# Designing a nanobody against ribonuclease VapC

The target was the bacterial ribonuclease VapC, and the binder was a nanobody of 118 residues.

Target sequence: MKYMLDTNILIYLLKHRPPSVAQRINALPIEDQLCMSFITYAELLKGAERSTRKNAVQQQLNQLTQQVPVLYPIDARICQHYAEQFTRLKLAGTPIGANDLWIACHALAENATLVTHNIREFERVQELSVITWVE

Starting nanobody: QVKLEESGGGLVQAGGSLRLSCAASGSSIIRYTIGWFRQAPGKEREFVADIFVRLNIAYYADSVKGRFTIYRDNYKNTVYLQMNSLKPEDTAVYYCNARRSLLGEDYWGQGTQVTVSS

Here is the predicted structure of the unmutated complex.
Amino acid sequence: MKYMLDTNILIYLLKHRPPSVAQRINALPIEDQLCMSFITYAELLKGAERSTRKNAVQQQLNQLTQQVPVLYPIDARICQHYAEQFTRLKLAGTPIGANDLWIACHALAENATLVTHNIREFERVQELSVITWVE
Amino acid sequence: QVKLEESGGGLVQAGGSLRLSCAASGSSIIRYTIGWFRQAPGKEREFVADIFVRLNIAYYADSVKGRFTIYRDNYKNTVYLQMNSLKPEDTAVYYCNARRSLLGEDYWGQGTQVTVSS
């Protein structure tokens, strides 16, 4: 299984709160893959820019990305998913936030399950496998 | 199923350093969050540090931040606690702990004594 971790899940891991996220990952088969979207990485870096402990946060992010690879698009599949999903959600009157839609479309392009605390937002994306490890 | 064996404790003068080792057998450390707790005489066991081994993420109690460093060696199936700038209040028995899931399966080592003299 390939799991794409969203920004909030990664923040929970870095802060060790709640510890249940780490414990869920410990229960996964070792062959299961963890990754993050480049959009998620940009959001984490944005958070580091605002931190009073910027250098310490950047050091944590450098360690994290050694173990949870940042994925960058290599073709147009993310864009194709974005165009389809944006149009469908707009016509349905149920839009989602811009960064969240890009992350969801990146998970679709990677055939990954998105791990998020915000199930209600992401469940509106058609064909997306979405779960939470929080609670 | 995982067995933990601590080593590296001893007597050291204040300001000195020790490195504790927690060698695991029976299972790979990558499956666990592995950490250290300590207990001084007449006190409750307290958290010192742990590491989420798979993602190499470390967390520290406030009392040891900046002085202690926890790290893994996956090849040796071992977690280390580097303890620098030791203080008499760091004197305790140090226990290695491994946790896998919310189902409450904790594994404990036998403990290693650390004594810091003035």

All structures and outcomes here were computed rather than measured, with each change judged by how a structure prediction model rated the interface. Numbering is sequential along each chain, not by an antibody scheme, and residues belong to the binder unless marked as the target's.

The starting design used all three binding loops. In CDR1, Ile30 and Arg31 lay against target Ile30, and Thr33 hydrogen-bonded to target Asn26. In CDR2, Phe52, Leu55 and Ile57 covered a largely hydrophobic patch including target Leu13, Leu14, Ile25 and Val68. Arg54 bonded to the backbone of target Asp32, and Tyr59 met target His16. From CDR3, Arg100 reached target Asn26, and Leu102 rested on target Ser20 and Gln23.

Each step modified the incumbent, the best design so far.

## Step 1: isoleucine 30 to arginine, phenylalanine 52 to leucine

Predicted affinity rose sharply with these changes, and both were kept. Arg30 lay against target Ile30, as isoleucine had. Leu52 retained target Ala22 and Ile25 but gave up the ring's contacts with target Leu13 and Asn26. Nearby, Leu55 traded target Gln67 for Ile25, and Arg54 gained a hydrogen bond to the backbone of target Leu28. The smaller leucine may have let CDR2 settle closer, but neither change was tested alone.

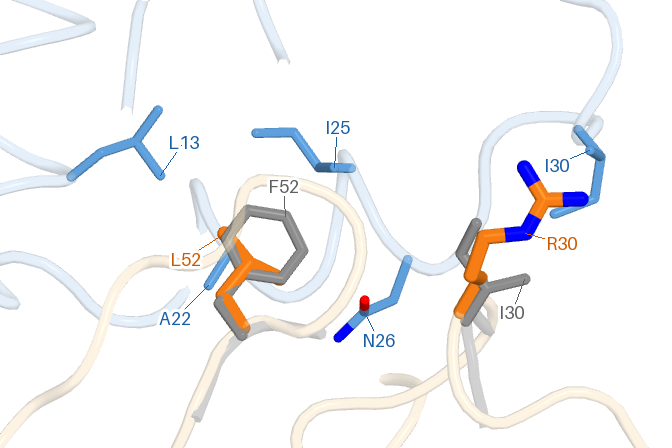
Isoleucine 30 to arginine and phenylalanine 52 to leucine, with old side chains gray, new ones orange, and target residues, including Ala22, Ile25 and Ile30, blue. Throughout, dashed lines are the polar contacts of just the one model drawn; the discussion ignores those that don't recur across predictions.

## Step 2: arginine 31 to phenylalanine, tyrosine 32 to lysine

This CDR1 pair gave much lower predicted affinity, so the incumbent stayed. Arg31 had leaned on target Ile30, while Tyr32 only grazed target Asn26. The variant could not be placed reliably, leaving no new contacts to explain the loss.

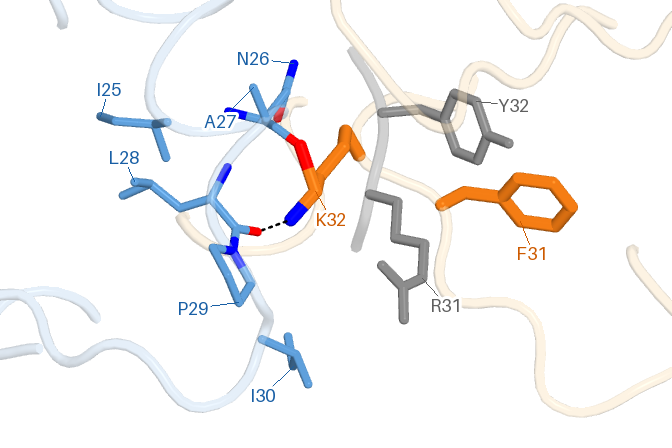
Arginine 31 to phenylalanine and tyrosine 32 to lysine, beside target Ile25 through Ile30.

## Step 3: leucine 55 to glutamine

With glutamine in this CDR2 position, predicted affinity fell steeply, and leucine was retained. Leu55 had nestled among target Ile25, Leu34 and Val68, whereas the variant had no dependable binding geometry. Those hydrocarbon side chains offer an amide no hydrogen-bond partners, so burying glutamine there was probably costly.

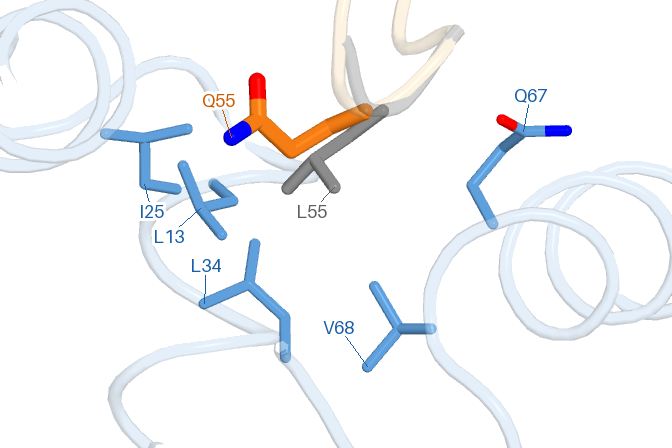
Leucine 55 to glutamine, overlaid on the earlier design's pose near target Ile25, Leu34 and Val68.

## Step 4: leucine 55 to glutamate, arginine 99 to glutamine

Predicted affinity was far lower, and the pair was discarded. Leu55 had occupied the hydrophobic patch, while Arg99 in CDR3 merely brushed target Asn26. The new arrangement was uncertain. A charge on that patch is the likelier cause, given step 3, although position 99 may have contributed.

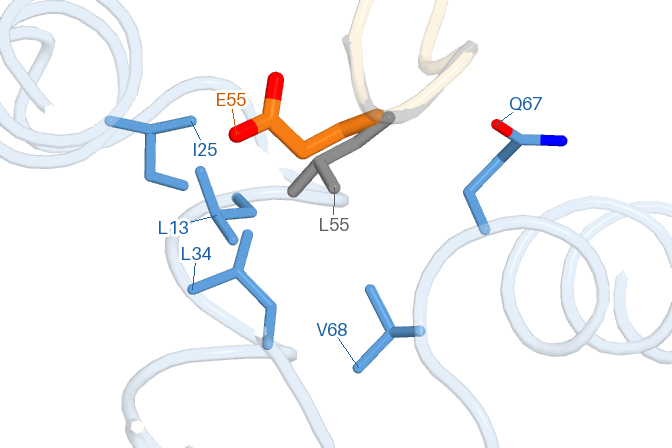
Leucine 55 to glutamate, overlaid on the earlier design's pose near target Ile25, Leu34 and Val68.

## Step 5: leucine 102 to lysine

Predicted affinity rose with this CDR3 change, making a new incumbent. Leucine had skimmed target Gln23; lysine did likewise and also just reached target Glu135, while Tyr59 lost its packing against target Leu13. Attraction between the amine and the carboxylate may have helped, though such light contact is weak evidence.

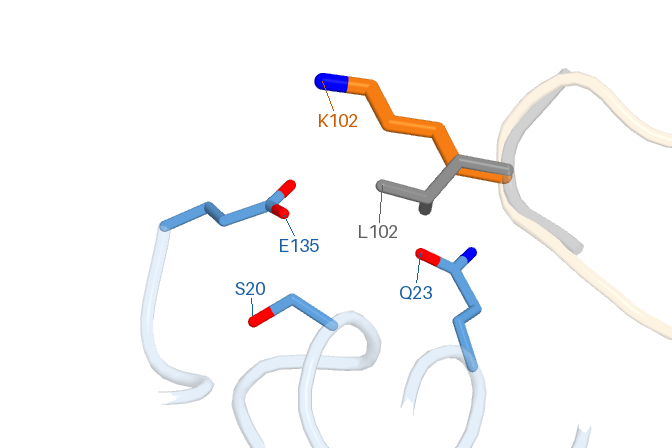
Leucine 102 to lysine, with target Ser20, Gln23 and Glu135.

## Step 6: arginine 54 to histidine, arginine 99 to leucine

Replacing these arginines brought a large fall in predicted affinity, so both stayed. Arg54 had lain against target Ile30 and hydrogen-bonded to the backbone of target Pro29, Ile30 and Asp32, whereas Arg99 was peripheral. No trustworthy complex emerged. The shorter histidine probably could not reproduce those bonds, but its effect was not isolated.

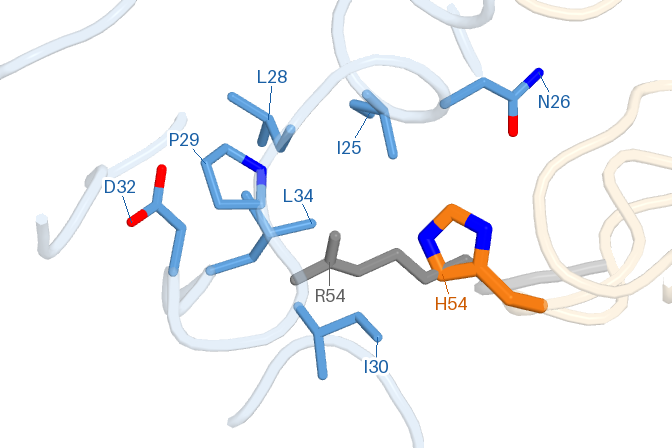
Arginine 54 to histidine, beside target Pro29, Ile30 and Asp32.

## Step 7: tyrosine 32 to phenylalanine

Removing this CDR1 hydroxyl left predicted affinity about the same, and the incumbent stood. Either ring made only glancing contact with target Asn26, suggesting that the hydroxyl was dispensable. A hydrogen bond appeared between Asp50 and target His16 without evident benefit.

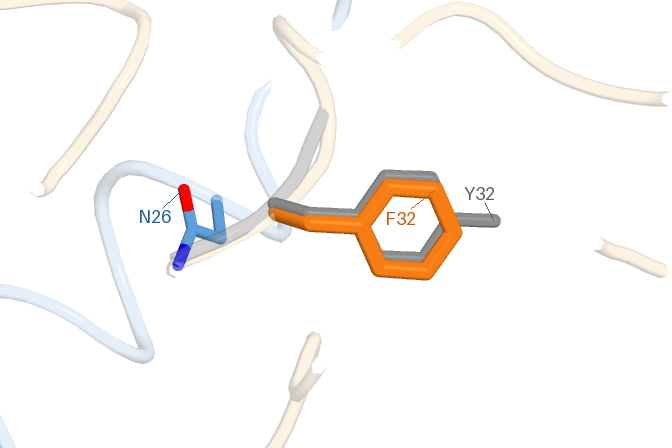
Tyrosine 32 to phenylalanine, next to target Asn26.

## Step 8: tyrosine 32 to phenylalanine, arginine 54 to alanine

Predicted affinity fell heavily, and neither change was adopted. Phe32 still grazed target Asn26, but Ala54 lost all of arginine's backbone bonds and scarcely reached target Ile25 and Gln67. Leu52 and Leu55 also came away from target Ile25, and new contacts from Arg31 did not compensate. Because Phe32 alone had been neutral, the comparison pointed to Arg54, whose long side chain can donate hydrogen bonds to several carbonyls at once.

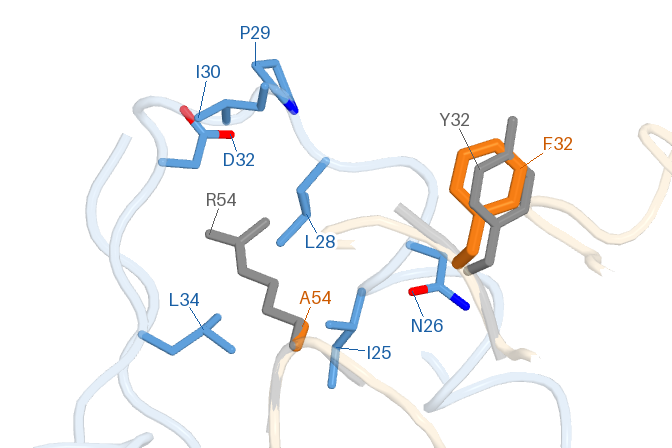
Tyrosine 32 to phenylalanine and arginine 54 to alanine, with target Asn26, Pro29, Ile30 and Asp32.

## Step 9: isoleucine 34 to valine, serine 101 to proline

This variant had higher predicted affinity and became the incumbent. Position 34 in CDR1 made no consistent target contact before or after. In CDR3, Pro101 packed against target Gln23, which serine had hardly reached. Arg31 gained bonds to the backbone of target Ala27 and Leu28, and Leu52 exchanged target Ile25 for Leu13. Proline may have stiffened its loop, or valine may have adjusted CDR1 from within; their contributions were not separated.

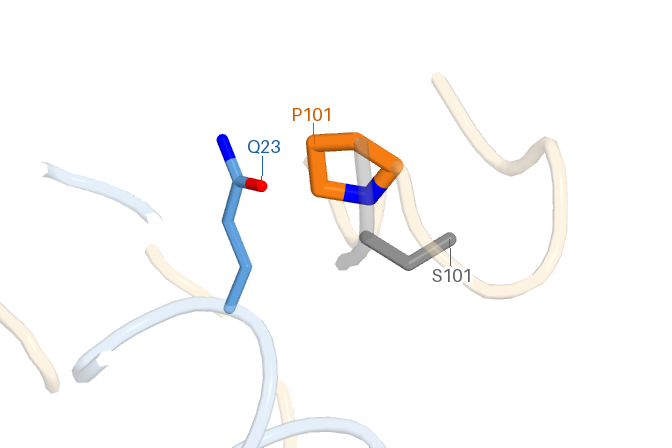
Serine 101 to proline, beside target Gln23.

## Step 10: arginine 31 to tyrosine, arginine 54 to isoleucine

Predicted affinity was much lower with this pair, which was set aside. Tyr31 still met target Ile30 and bonded through its own backbone to target Asn26, but the bonds to target Ala27 and Leu28 vanished. Ile54 lost the bonds to target Pro29 and Asp32 and, like alanine, only brushed target Ile25 and Gln67. Hydrophobic bulk apparently could not replace the arginines' hydrogen bonding.

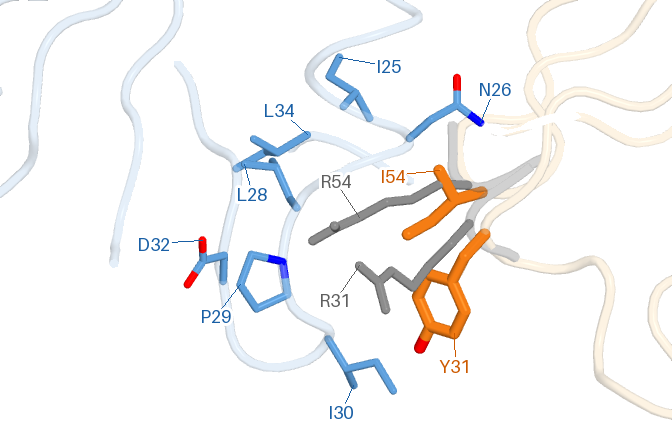
Arginine 31 to tyrosine and arginine 54 to isoleucine, near target Asn26, Leu28, Pro29, Ile30 and Asp32.

## Step 11: arginine 30 to leucine, lysine 102 to leucine

With these two leucines, predicted affinity was essentially unchanged, and the incumbent remained. Leu30 took over the contact with target Ile30. By now Lys102 lay along target Gln23 and Ala27, forming a salt bridge with target Glu135 but sitting near the positive target Arg24. Leu102 kept the packing and extended it to that arginine. Losing an attraction and a repulsion together may have balanced out, although position 30 could have masked an effect.

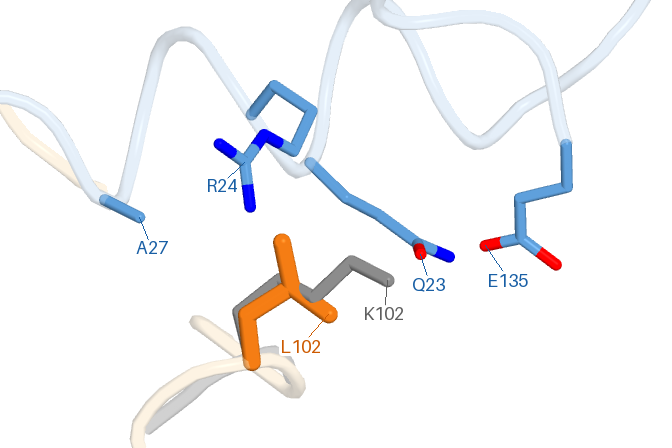
Lysine 102 to leucine, among target Gln23, Arg24, Ala27 and Glu135.

## Step 12: tyrosine 32 to asparagine, threonine 33 to tyrosine

A steep fall in predicted affinity followed these CDR1 changes, and neither was kept. Asn32 remained at the edge of target Asn26. Tyr33 exchanged threonine's bond to that residue for packing against target His16, Ala22 and Gln23, with hydrogen bonds to the histidine and the glutamine's backbone. Meanwhile, Arg54 lost its packing against target Ile30 and Leu34. Either change may have disturbed the fit enough to outweigh the new contacts.

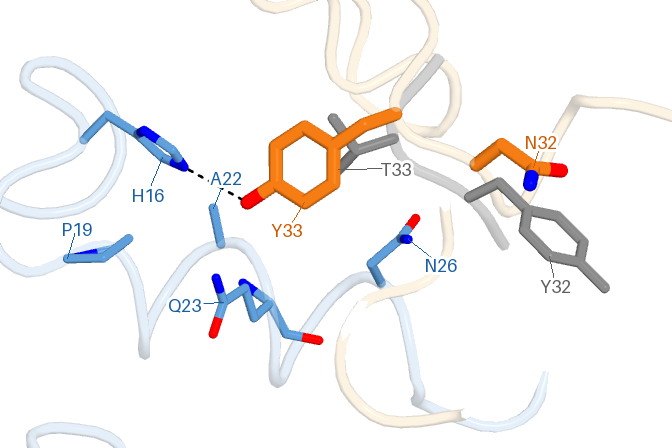
Tyrosine 32 to asparagine and threonine 33 to tyrosine, with target His16, Ala22, Gln23 and Asn26.

## Step 13: tyrosine 32 to leucine

Leucine alone at position 32 made predicted affinity far lower, so tyrosine stayed. Both barely reached target Asn26, so direct contact did not explain the result. Elsewhere, contacts shifted: Arg31 lost its bond to target Ala27, Leu52 left target Leu13, and Arg54 traded target Leu34 for Ile25. Since phenylalanine was tolerated, while variants carrying leucine, lysine or asparagine fared poorly, an aromatic ring here probably supported the shape of CDR1.

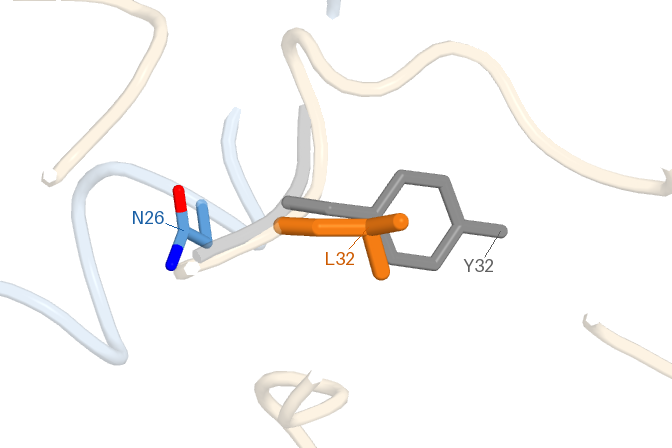
Tyrosine 32 to leucine, next to target Asn26.

## Step 14: arginine 31 to isoleucine, tyrosine 59 to isoleucine

Predicted affinity fell markedly with the two isoleucines, leaving the incumbent in place. Arg31 had bonded to the backbone of target Ala27 and Leu28. Tyr59 in CDR2 had bonded to that of target Leu13 while resting on target His16. The variant found no convincing position, plausibly because isoleucine side chains cannot form hydrogen bonds, though either change could have been responsible.

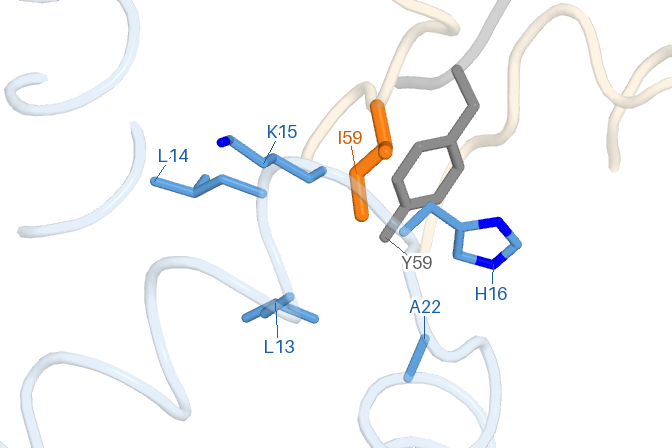
Tyrosine 59 to isoleucine, near target Leu13, Leu14 and His16.

## Step 15: arginine 30 to phenylalanine, arginine 31 to tryptophan

These CDR1 aromatics gave much lower predicted affinity and were not carried forward. Both arginines had contacted target Ile30, but the new rings could not be located with confidence. Position 30 had accepted leucine, so suspicion fell on the loss of Arg31 and its backbone bonds, although added bulk at either site might have mattered.

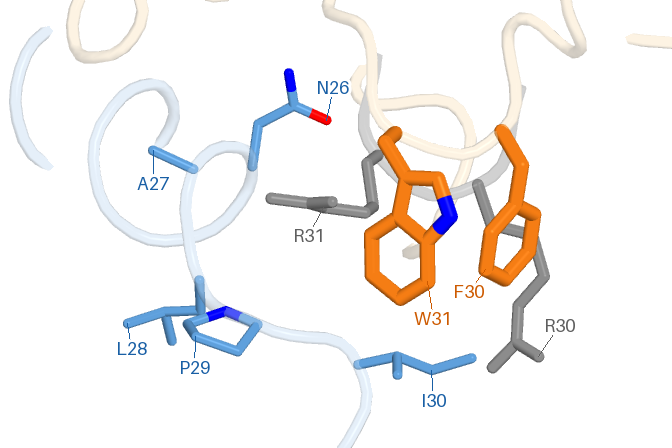
Arginine 30 to phenylalanine and arginine 31 to tryptophan, beside target Asn26 through Ile30.

## The final design and what the target wants

The best design was the incumbent from step 9: QVKLEESGGGLVQAGGSLRLSCAASGSSIRRYTVGWFRQAPGKEREFVADILVRLNIAYYADSVKGRFTIYRDNYKNTVYLQMNSLKPEDTAVYYCNARRPKLGEDYWGQGTQVTVSS

It carried Arg30, Val34, Leu52, Pro101 and Lys102. Its interface was confidently modelled, and its predicted affinity was far higher than the starting design's.

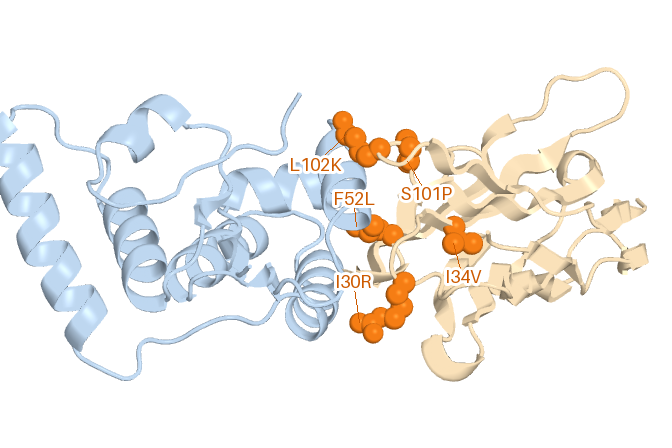
The final complex, with the target pale blue, the binder pale orange, and side chains that differ from the start as orange spheres.

The predictions favored a hydrophobic center flanked by hydrogen bonds to the target's backbone. Leu52, Leu55 and Ile57 supplied that center, against target Leu13, Leu14, Ala22, Leu34 and Val68. Arginine was preferred at 54, bonding to target Pro29 and Asp32, and probably at 31, bonding to target Ala27 and Leu28, though Arg31 was never changed alone. Thr33, Tyr59 and framework Arg72 added hydrogen bonds whose individual worth was untested.

Around this center, the predictions favored an aromatic ring at 32 and Pro101 together with Val34, while positions 30 and 102 accepted either their basic residues or a pair of leucines. They argued against polar side chains at 55, shorter ones at 54, and removing the ring at 32, even though it hardly touched the target.